User: A methionine on a loop of the target, a MoaD/ThiS family protein from a Saprospiraceae bacterium, lies against several side chains of this nanobody.

Target sequence: MIIKCFGIAKDITESKDIVIKDQHPESVAELRSFLRDSYPSFNKIPEYMVAVNMEYAPDDQLISENDVIAIIPPVSGG

Starting nanobody: DVQLVESGGGSVQAGGSLRLSCAASGRPVSYFIMAWFRQAPGKEREFVVAIIVSLNDTSYADSVKGRFTISVDNAKDTVYLQMNSLKPEDTAVYYCAAFDLSRPPEQRETYWGLGTQVTVSS

Predicted complex (target, then binder):
Amino acid sequence: MIIKCFGIAKDITESKDIVIKDQHPESVAELRSFLRDSYPSFNKIPEYMVAVNMEYAPDDQLISENDVIAIIPPVSGG
Amino acid sequence: DVQLVESGGGSVQAGGSLRLSCAASGRPVSYFIMAWFRQAPGKEREFVVAIIVSLNDTSYADSVKGRFTISVDNAKDTVYLQMNSLKPEDTAVYYCAAFDLSRPPEQRETYWGLGTQVTVSS
């Protein structure tokens, strides 16, 4: 599973994709928990959005290994 | 409402180049994440590239890094995908997508174009 990071999320991951090869999160909620555990700085941007295949994904949405996940922090000027 | 129209597809030989265009209407592209996806016959749709237009912040699939470049012309509300060093594996229908960041999160919708065919022969 590959997670694409944008904006300030890139600063947290040092401009690298997050690659989960083994046991990946099975839902958006589990993905958020994984991010907080693996990258504590995500606690500093609690209002980031998760998109699955470029569509808004609620926390209970299931995700699969081949889904494209995007972490989109708040953007100004919206 | 928002409409996306792709153009620039066609047939080229391996090693060749193509430039795709995605013209957006209805809202300024600066309100969107603009993305390209592609789908080969019998395969699931694959992410190619996305840009948060307002931040000029891009992310490429590993399979296209160094070969493809996304760019934006805000005055024309058009996004371009320059595809260089094309391979037969790049053969697919390429779809432009726009994710509207200007609305509340639960009202955000994704708009898709109808796609443009890219064929790379060996």
């Amino acid at each position: 599973m590959i997670i694409k990071c944008f904006g300030i999320a890139k600063d947290i991951t040092e401009s690298k994709d997050i690659v989960i090869k083994d046991q990946h999160p099975e839902s958006v909620a589990e993905l958020r928990s994984f991010l907080r555990d693996s990258y504590p700085s995500f606690n500093k941007i609690p209002e980031y959005m998760v998109a699955v295949n470029m569509e808004y994904a609620p926390d209970d949405q299931l995700i699969s290994e081949n889904d494209v996940i995007a972490i989109i922090p708040p953007v100004s000027g919206g | 409402d928002v409409q996306l129209v792709e153009s620039g597809g066609g047939s080229v030989q391996a090693g060749g180049s193509l430039r795709l265009s995605c013209a957006a209407s209805g809202r300024p592209v600066s309100y969107f994440i603009m993305a390209w996806f592609r789908q080969a016959p019998g395969k699931e749709r694959e992410f190619v590239v996305a840009i948060i237009v307002s931040l000029n912040d891009t992310s490429y699939a590993d399979s296209v890094k160094g070969r493809f470049t996304i760019s934006v012309d805000n005055a024309k509300d058009t996004v371009y995908l320059q595809m260089n060093s094309l391979k037969p594996e790049d053969t697919a229908v390429y779809y432009c997508a726009a994710f509207d960041l200007s609305r509340p999160p639960e009202q955000r919708e994704t708009y898709w174009g109808l796609g443009t065919q890219v064929t790379v022969s060996s």

What surrounds it?

Advisor: Numbering sequentially along each chain, without an antibody scheme, that is target Met54, met by binder Ile33, Ala35, Phe37 and Phe99. Nearby, the binder's CDR2 loop covers target Phe6. All structures and binding effects here, however believable, come from computation rather than measurement. Each step is compared with the template, the best design so far.

User: Binder Asp57 in CDR2 touches target Phe6 and Lys10, forms a salt bridge with that lysine and hydrogen-bonds to the Gly7 backbone. Is phenylalanine in its place favourable or unfavourable?

Advisor: Strongly unfavourable, by prediction. The variant finds no reliable binding position. Phenylalanine can make neither polar bond, and its bulk may also interfere.

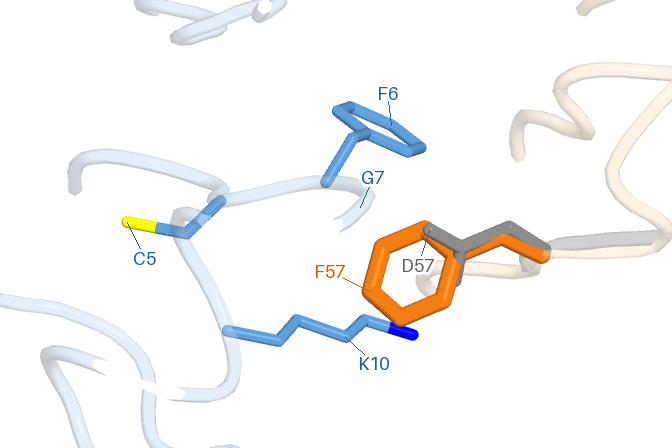
Phenylalanine (orange) in place of binder Asp57 (gray), overlaid on the starting pose near target Phe6, Gly7 and Lys10 (blue). Only one of the repeated predictions is pictured each time, with dashes for its possible hydrogen bonds; only those that persist from model to model count as bonds in the text.

User: Binder Ser102 in CDR3 has no stable target contact. Is tyrosine there better, worse or a tie?

Advisor: A predicted tie. The tyrosine and binder Leu101 both reach target Val75, but this apparently adds little.

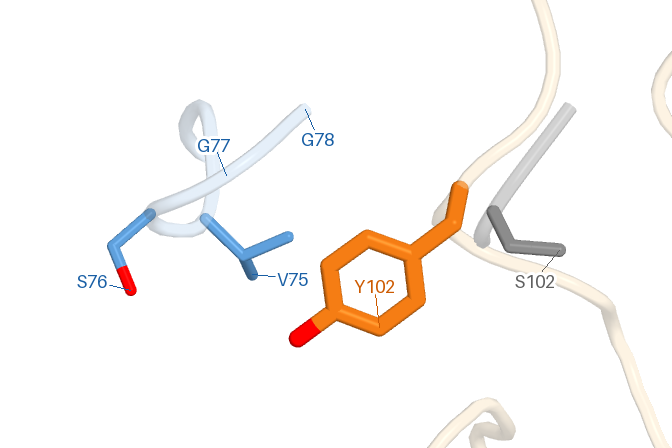
Tyrosine in place of binder Ser102, near target Val75 and Ser76.

User: Binder Ile33 in CDR1 rests against target Met54 and Ile72. What is the impact of methionine in its place?

Advisor: Most likely positive, and this becomes the template. Methionine keeps those partners and adds target Phe6. Binder Phe99 also gains target Ile72, while binder Leu101 meets Ile72 and Val75. A longer, flexible chain seems to fit this hydrophobic patch more fully.

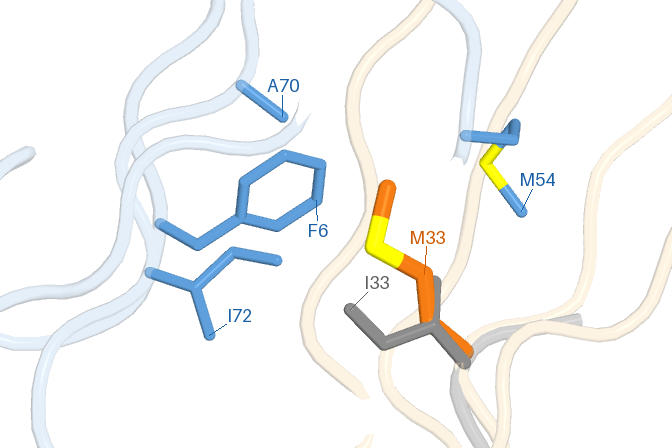
Methionine in place of binder Ile33, among target Phe6, Met54 and Ile72.

User: Binder Pro105 in CDR3 leans on target Tyr56. Does isoleucine in its place strengthen the hold?

Advisor: No, predicted binding stays roughly level, so proline remains. Isoleucine touches the same tyrosine and finds no new partner.

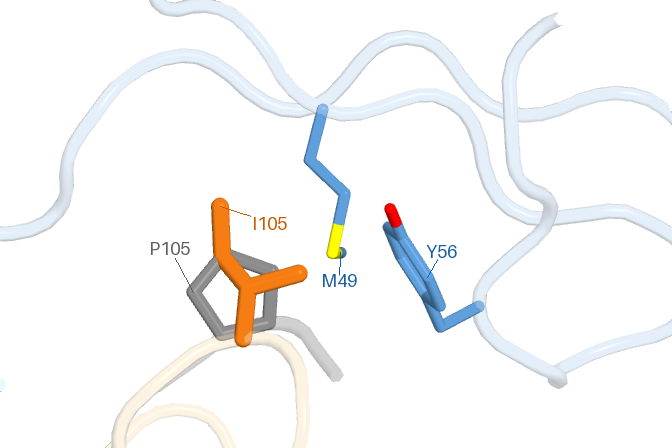
Isoleucine in place of binder Pro105, near target Met49 and Tyr56.

User: Binder Ala35 in CDR1 touches target Met54. Might tyrosine there bind more poorly?

Advisor: Yes, poorer binding is expected. The tyrosine and binder Trp112 touch target Met54, but binder Met33 and Thr110 stop packing against it, and binder Leu101 loses target Ile72. The large ring probably crowds its neighbours.

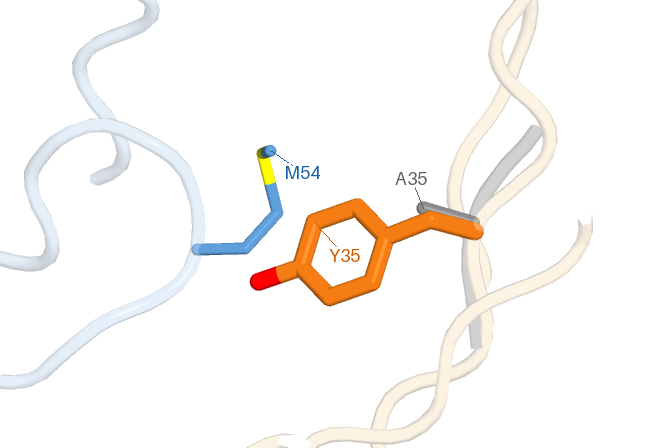
Tyrosine in place of binder Ala35, beside target Met54.

User: Binder Phe99 in CDR3 contacts target Met49, Met54, Glu55, Tyr56 and Ile72. How does leucine there compare with the template?

Advisor: It is predicted to outperform the template, and takes over that role. Leucine keeps only the methionines, while binder Thr110 gains packing against target Glu55. A compact hydrophobic chain may fit more comfortably than the ring, even with fewer partners.

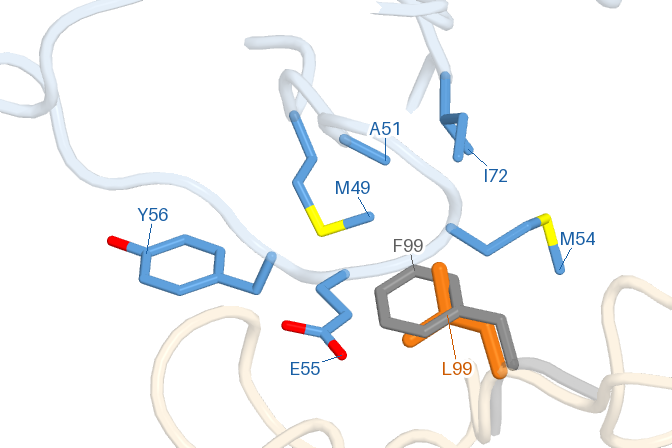
Leucine in place of binder Phe99, near target Met49, Met54 and Tyr56.

User: Binder Leu99 now lies against target Met49 and Met54. Is lysine in its place favourable?

Advisor: It is predicted to be highly unfavourable. Lysine touches target Met54 and Glu55 and hydrogen-bonds to the Met54 backbone, and binder Thr110 bonds to Glu55. But target Met49 is lost, and the new bonds probably cannot repay the cost of putting a charge in hydrophobic surroundings.

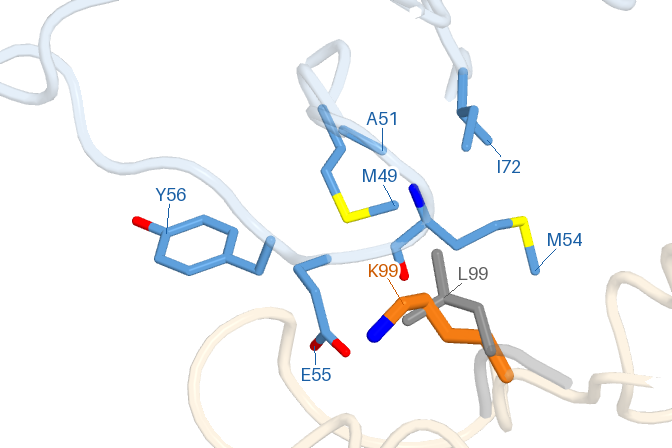
Lysine in place of binder Leu99, near target Met49, Met54 and Glu55.

User: And serine in place of Leu99, against those same methionines: better, worse or a tie?

Advisor: Worse, in the prediction. Serine only grazes target Met54, and is presumably too small and polar to fill the space.

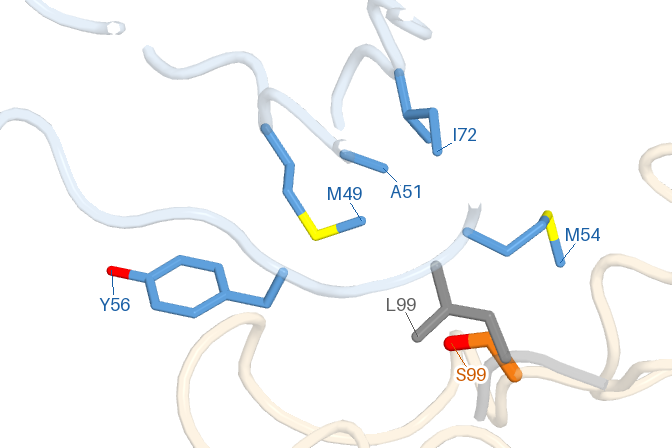
Serine in place of binder Leu99, near target Met49 and Met54.

User: Binder Thr110 in CDR3 packs against target Met54 and Glu55 and hydrogen-bonds to the Met54 backbone. What effect does valine there have?

Advisor: Most likely a negative one. Valine keeps the packing but loses the hydrogen bond, and binder Phe37 loses target Asn53. Since valine resembles threonine in shape, the missing hydroxyl is the probable cause.

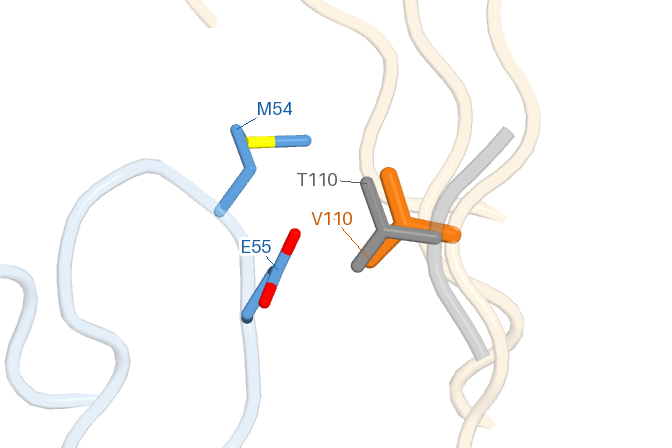
Valine in place of binder Thr110, beside target Met54 and Glu55.

User: Binder Thr58 in CDR2 hydrogen-bonds through its backbone to target Lys10. Does alanine in its place tighten binding?

Advisor: No, computed binding is about the same, and threonine stays. The bond survives, as it needs no particular side chain. Binder Ile52 gains target Ile72, without evident benefit.

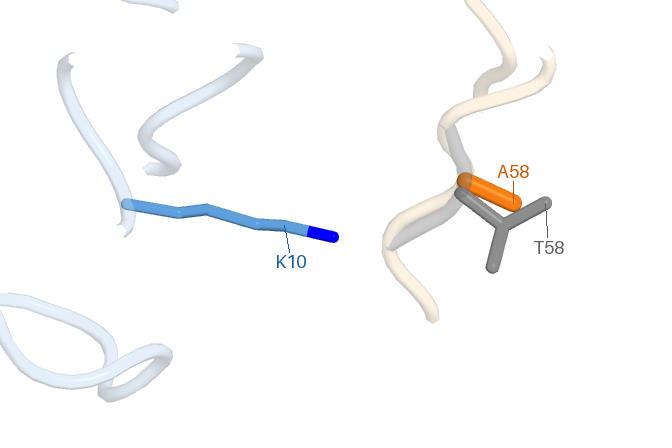
Alanine in place of binder Thr58, near target Lys10.

User: Binder Glu106 in CDR3 touches target Tyr56. Might phenylalanine there weaken binding?

Advisor: No, similar binding is expected. The ring makes no lasting target contact, which suggests the glutamate's contact contributes little.

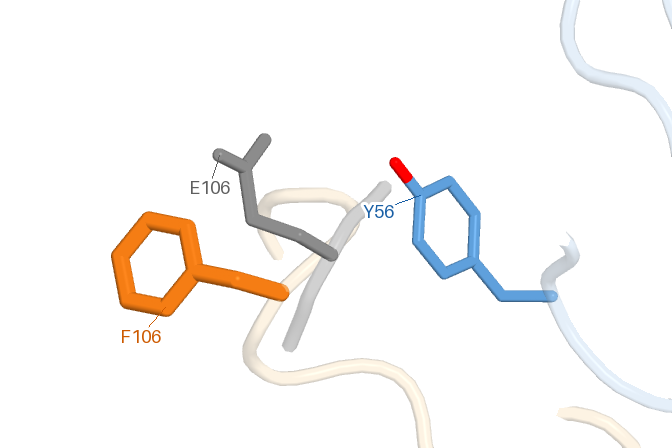
Phenylalanine in place of binder Glu106, near target Tyr56.

User: In the current template, binder Pro105 touches target Met49 and Tyr56. How does isoleucine in its place compare now?

Advisor: It is predicted to do better, and becomes the template. Isoleucine keeps both partners and reaches target Glu47. This replacement looked neutral earlier, and the only change since is leucine in place of binder Phe99, which may let CDR3 settle where the branched chain is useful.

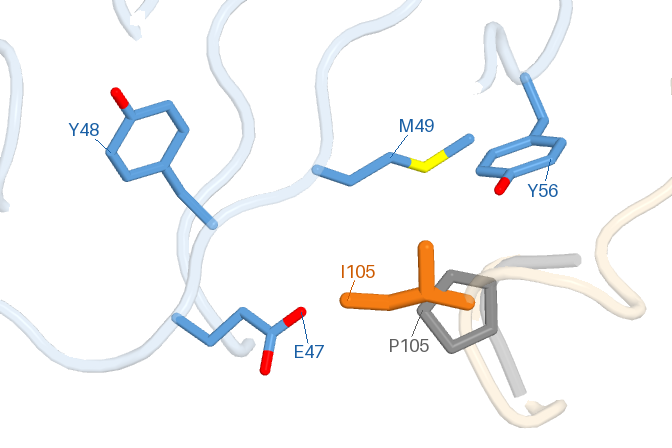
Isoleucine in place of binder Pro105, near target Glu47, Met49 and Tyr56.

User: Binder Thr110 still packs against target Met54 and Glu55 and bonds to the Met54 backbone. Is isoleucine there favourable or unfavourable?

Advisor: The prediction is unfavourable. As with valine, the packing stays and the hydrogen bond goes. Extra hydrophobic bulk seems no substitute for the hydroxyl.

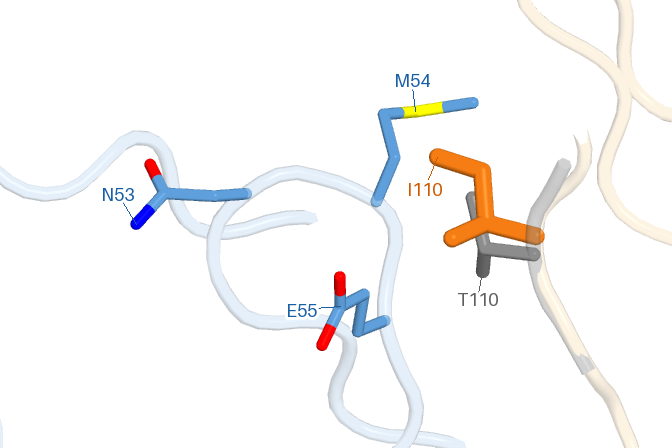
Isoleucine in place of binder Thr110, near target Asn53, Met54 and Glu55.

User: Binder Ala50 in CDR2 sits against target Phe6. How would you tag threonine there?

Advisor: As a predicted tie, so alanine stays. Threonine still touches target Phe6. Binder Ile52 loses target Val75, and target Lys10 loses its packing with binder Asp57 and its bond to the Thr58 backbone. The contacts do not explain why this costs so little.

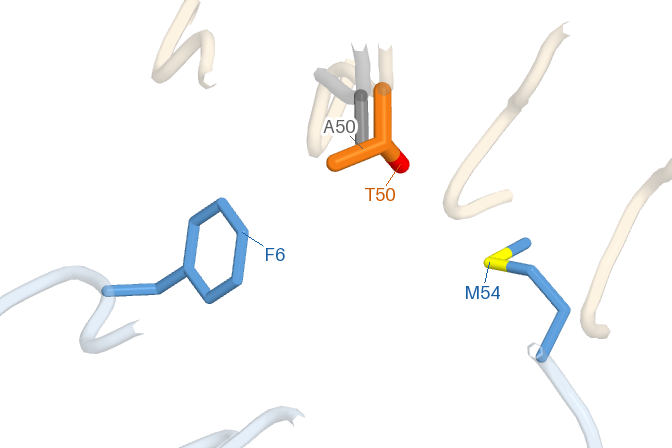
Threonine in place of binder Ala50, near target Phe6 and Met54.

User: What is the impact of aspartate in place of binder Leu99, which touches target Met49 and Met54?

Advisor: Most likely very negative. Aspartate keeps only target Met54. A salt bridge appears between binder Lys65 and target Asp17, but the CDR2 contacts lost in the previous step go here too. With lysine also faring badly, this spot appears to reject either charge.

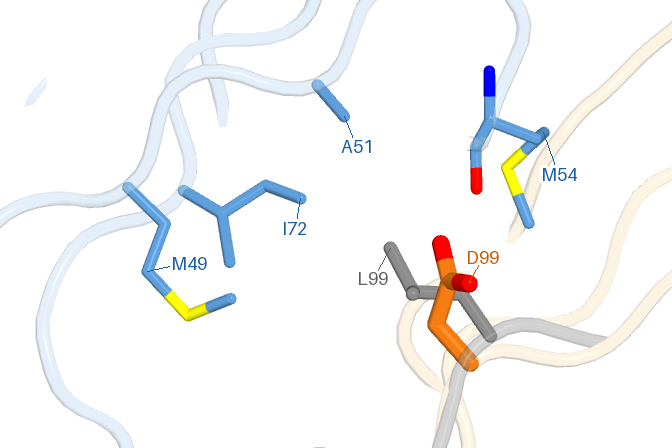
Aspartate in place of binder Leu99, near target Met49, Met54 and Ile72.

User: Binder Thr58 still bonds through its backbone to target Lys10. Does alanine in its place strengthen binding on this template?

Advisor: No, predicted binding again hardly moves, and threonine is kept. The backbone bond persists, so the side chain seems dispensable.

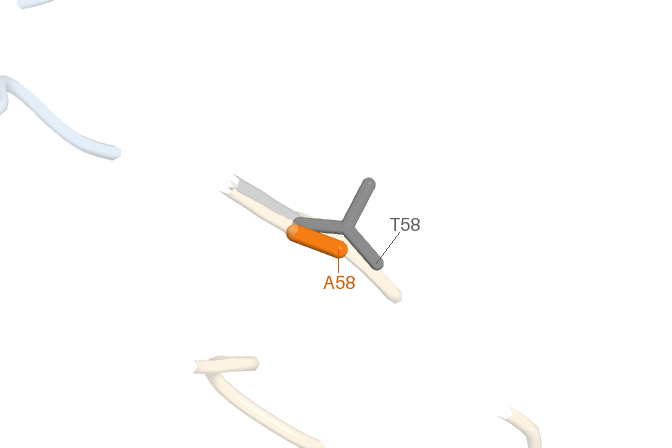
Alanine in place of binder Thr58, with no target residue near enough to be drawn.

User: Which design is best overall?

Advisor: The one with methionine in place of Ile33, leucine in place of Phe99 and isoleucine in place of Pro105. It is predicted to bind far better than the starting nanobody, with a confidently modelled interface.

Final sequence: DVQLVESGGGSVQAGGSLRLSCAASGRPVSYFMMAWFRQAPGKEREFVVAIIVSLNDTSYADSVKGRFTISVDNAKDTVYLQMNSLKPEDTAVYYCAALDLSRPIEQRETYWGLGTQVTVSS

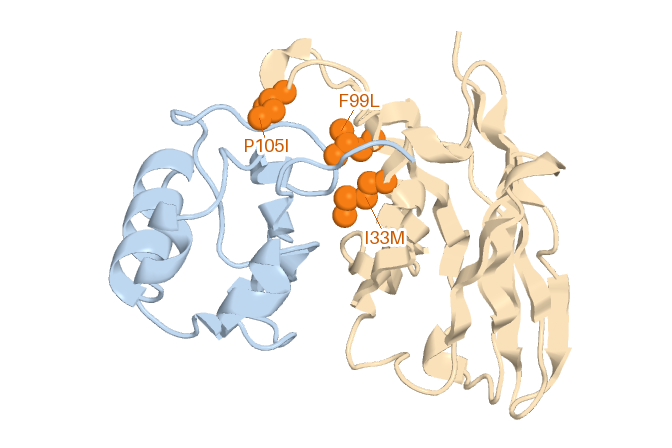
The whole final complex, with the target pale blue, the binder pale orange and the changed side chains as orange spheres.

User: What does this target want from a binder?

Advisor: The predictions favour well-fitted hydrophobic side chains over target Phe6, Met49, Met54 and Ile72. In the binder, that means flexible methionine at 33, compact leucine at 99 and a small residue at 35. With that leucine present, they favour isoleucine at 105, facing target Glu47, Met49 and Tyr56.

They also favour keeping polar anchors: binder Asp57 against target Lys10 and the Gly7 backbone, and binder Thr110 against the target's Met54 backbone. Binder positions 50, 58, 102 and 106 tolerate the replacements tried, without gain. The choices to avoid are a charge or a small polar residue at 99, a bulky ring at 35 or 57, and a side chain at 110 that cannot hydrogen-bond.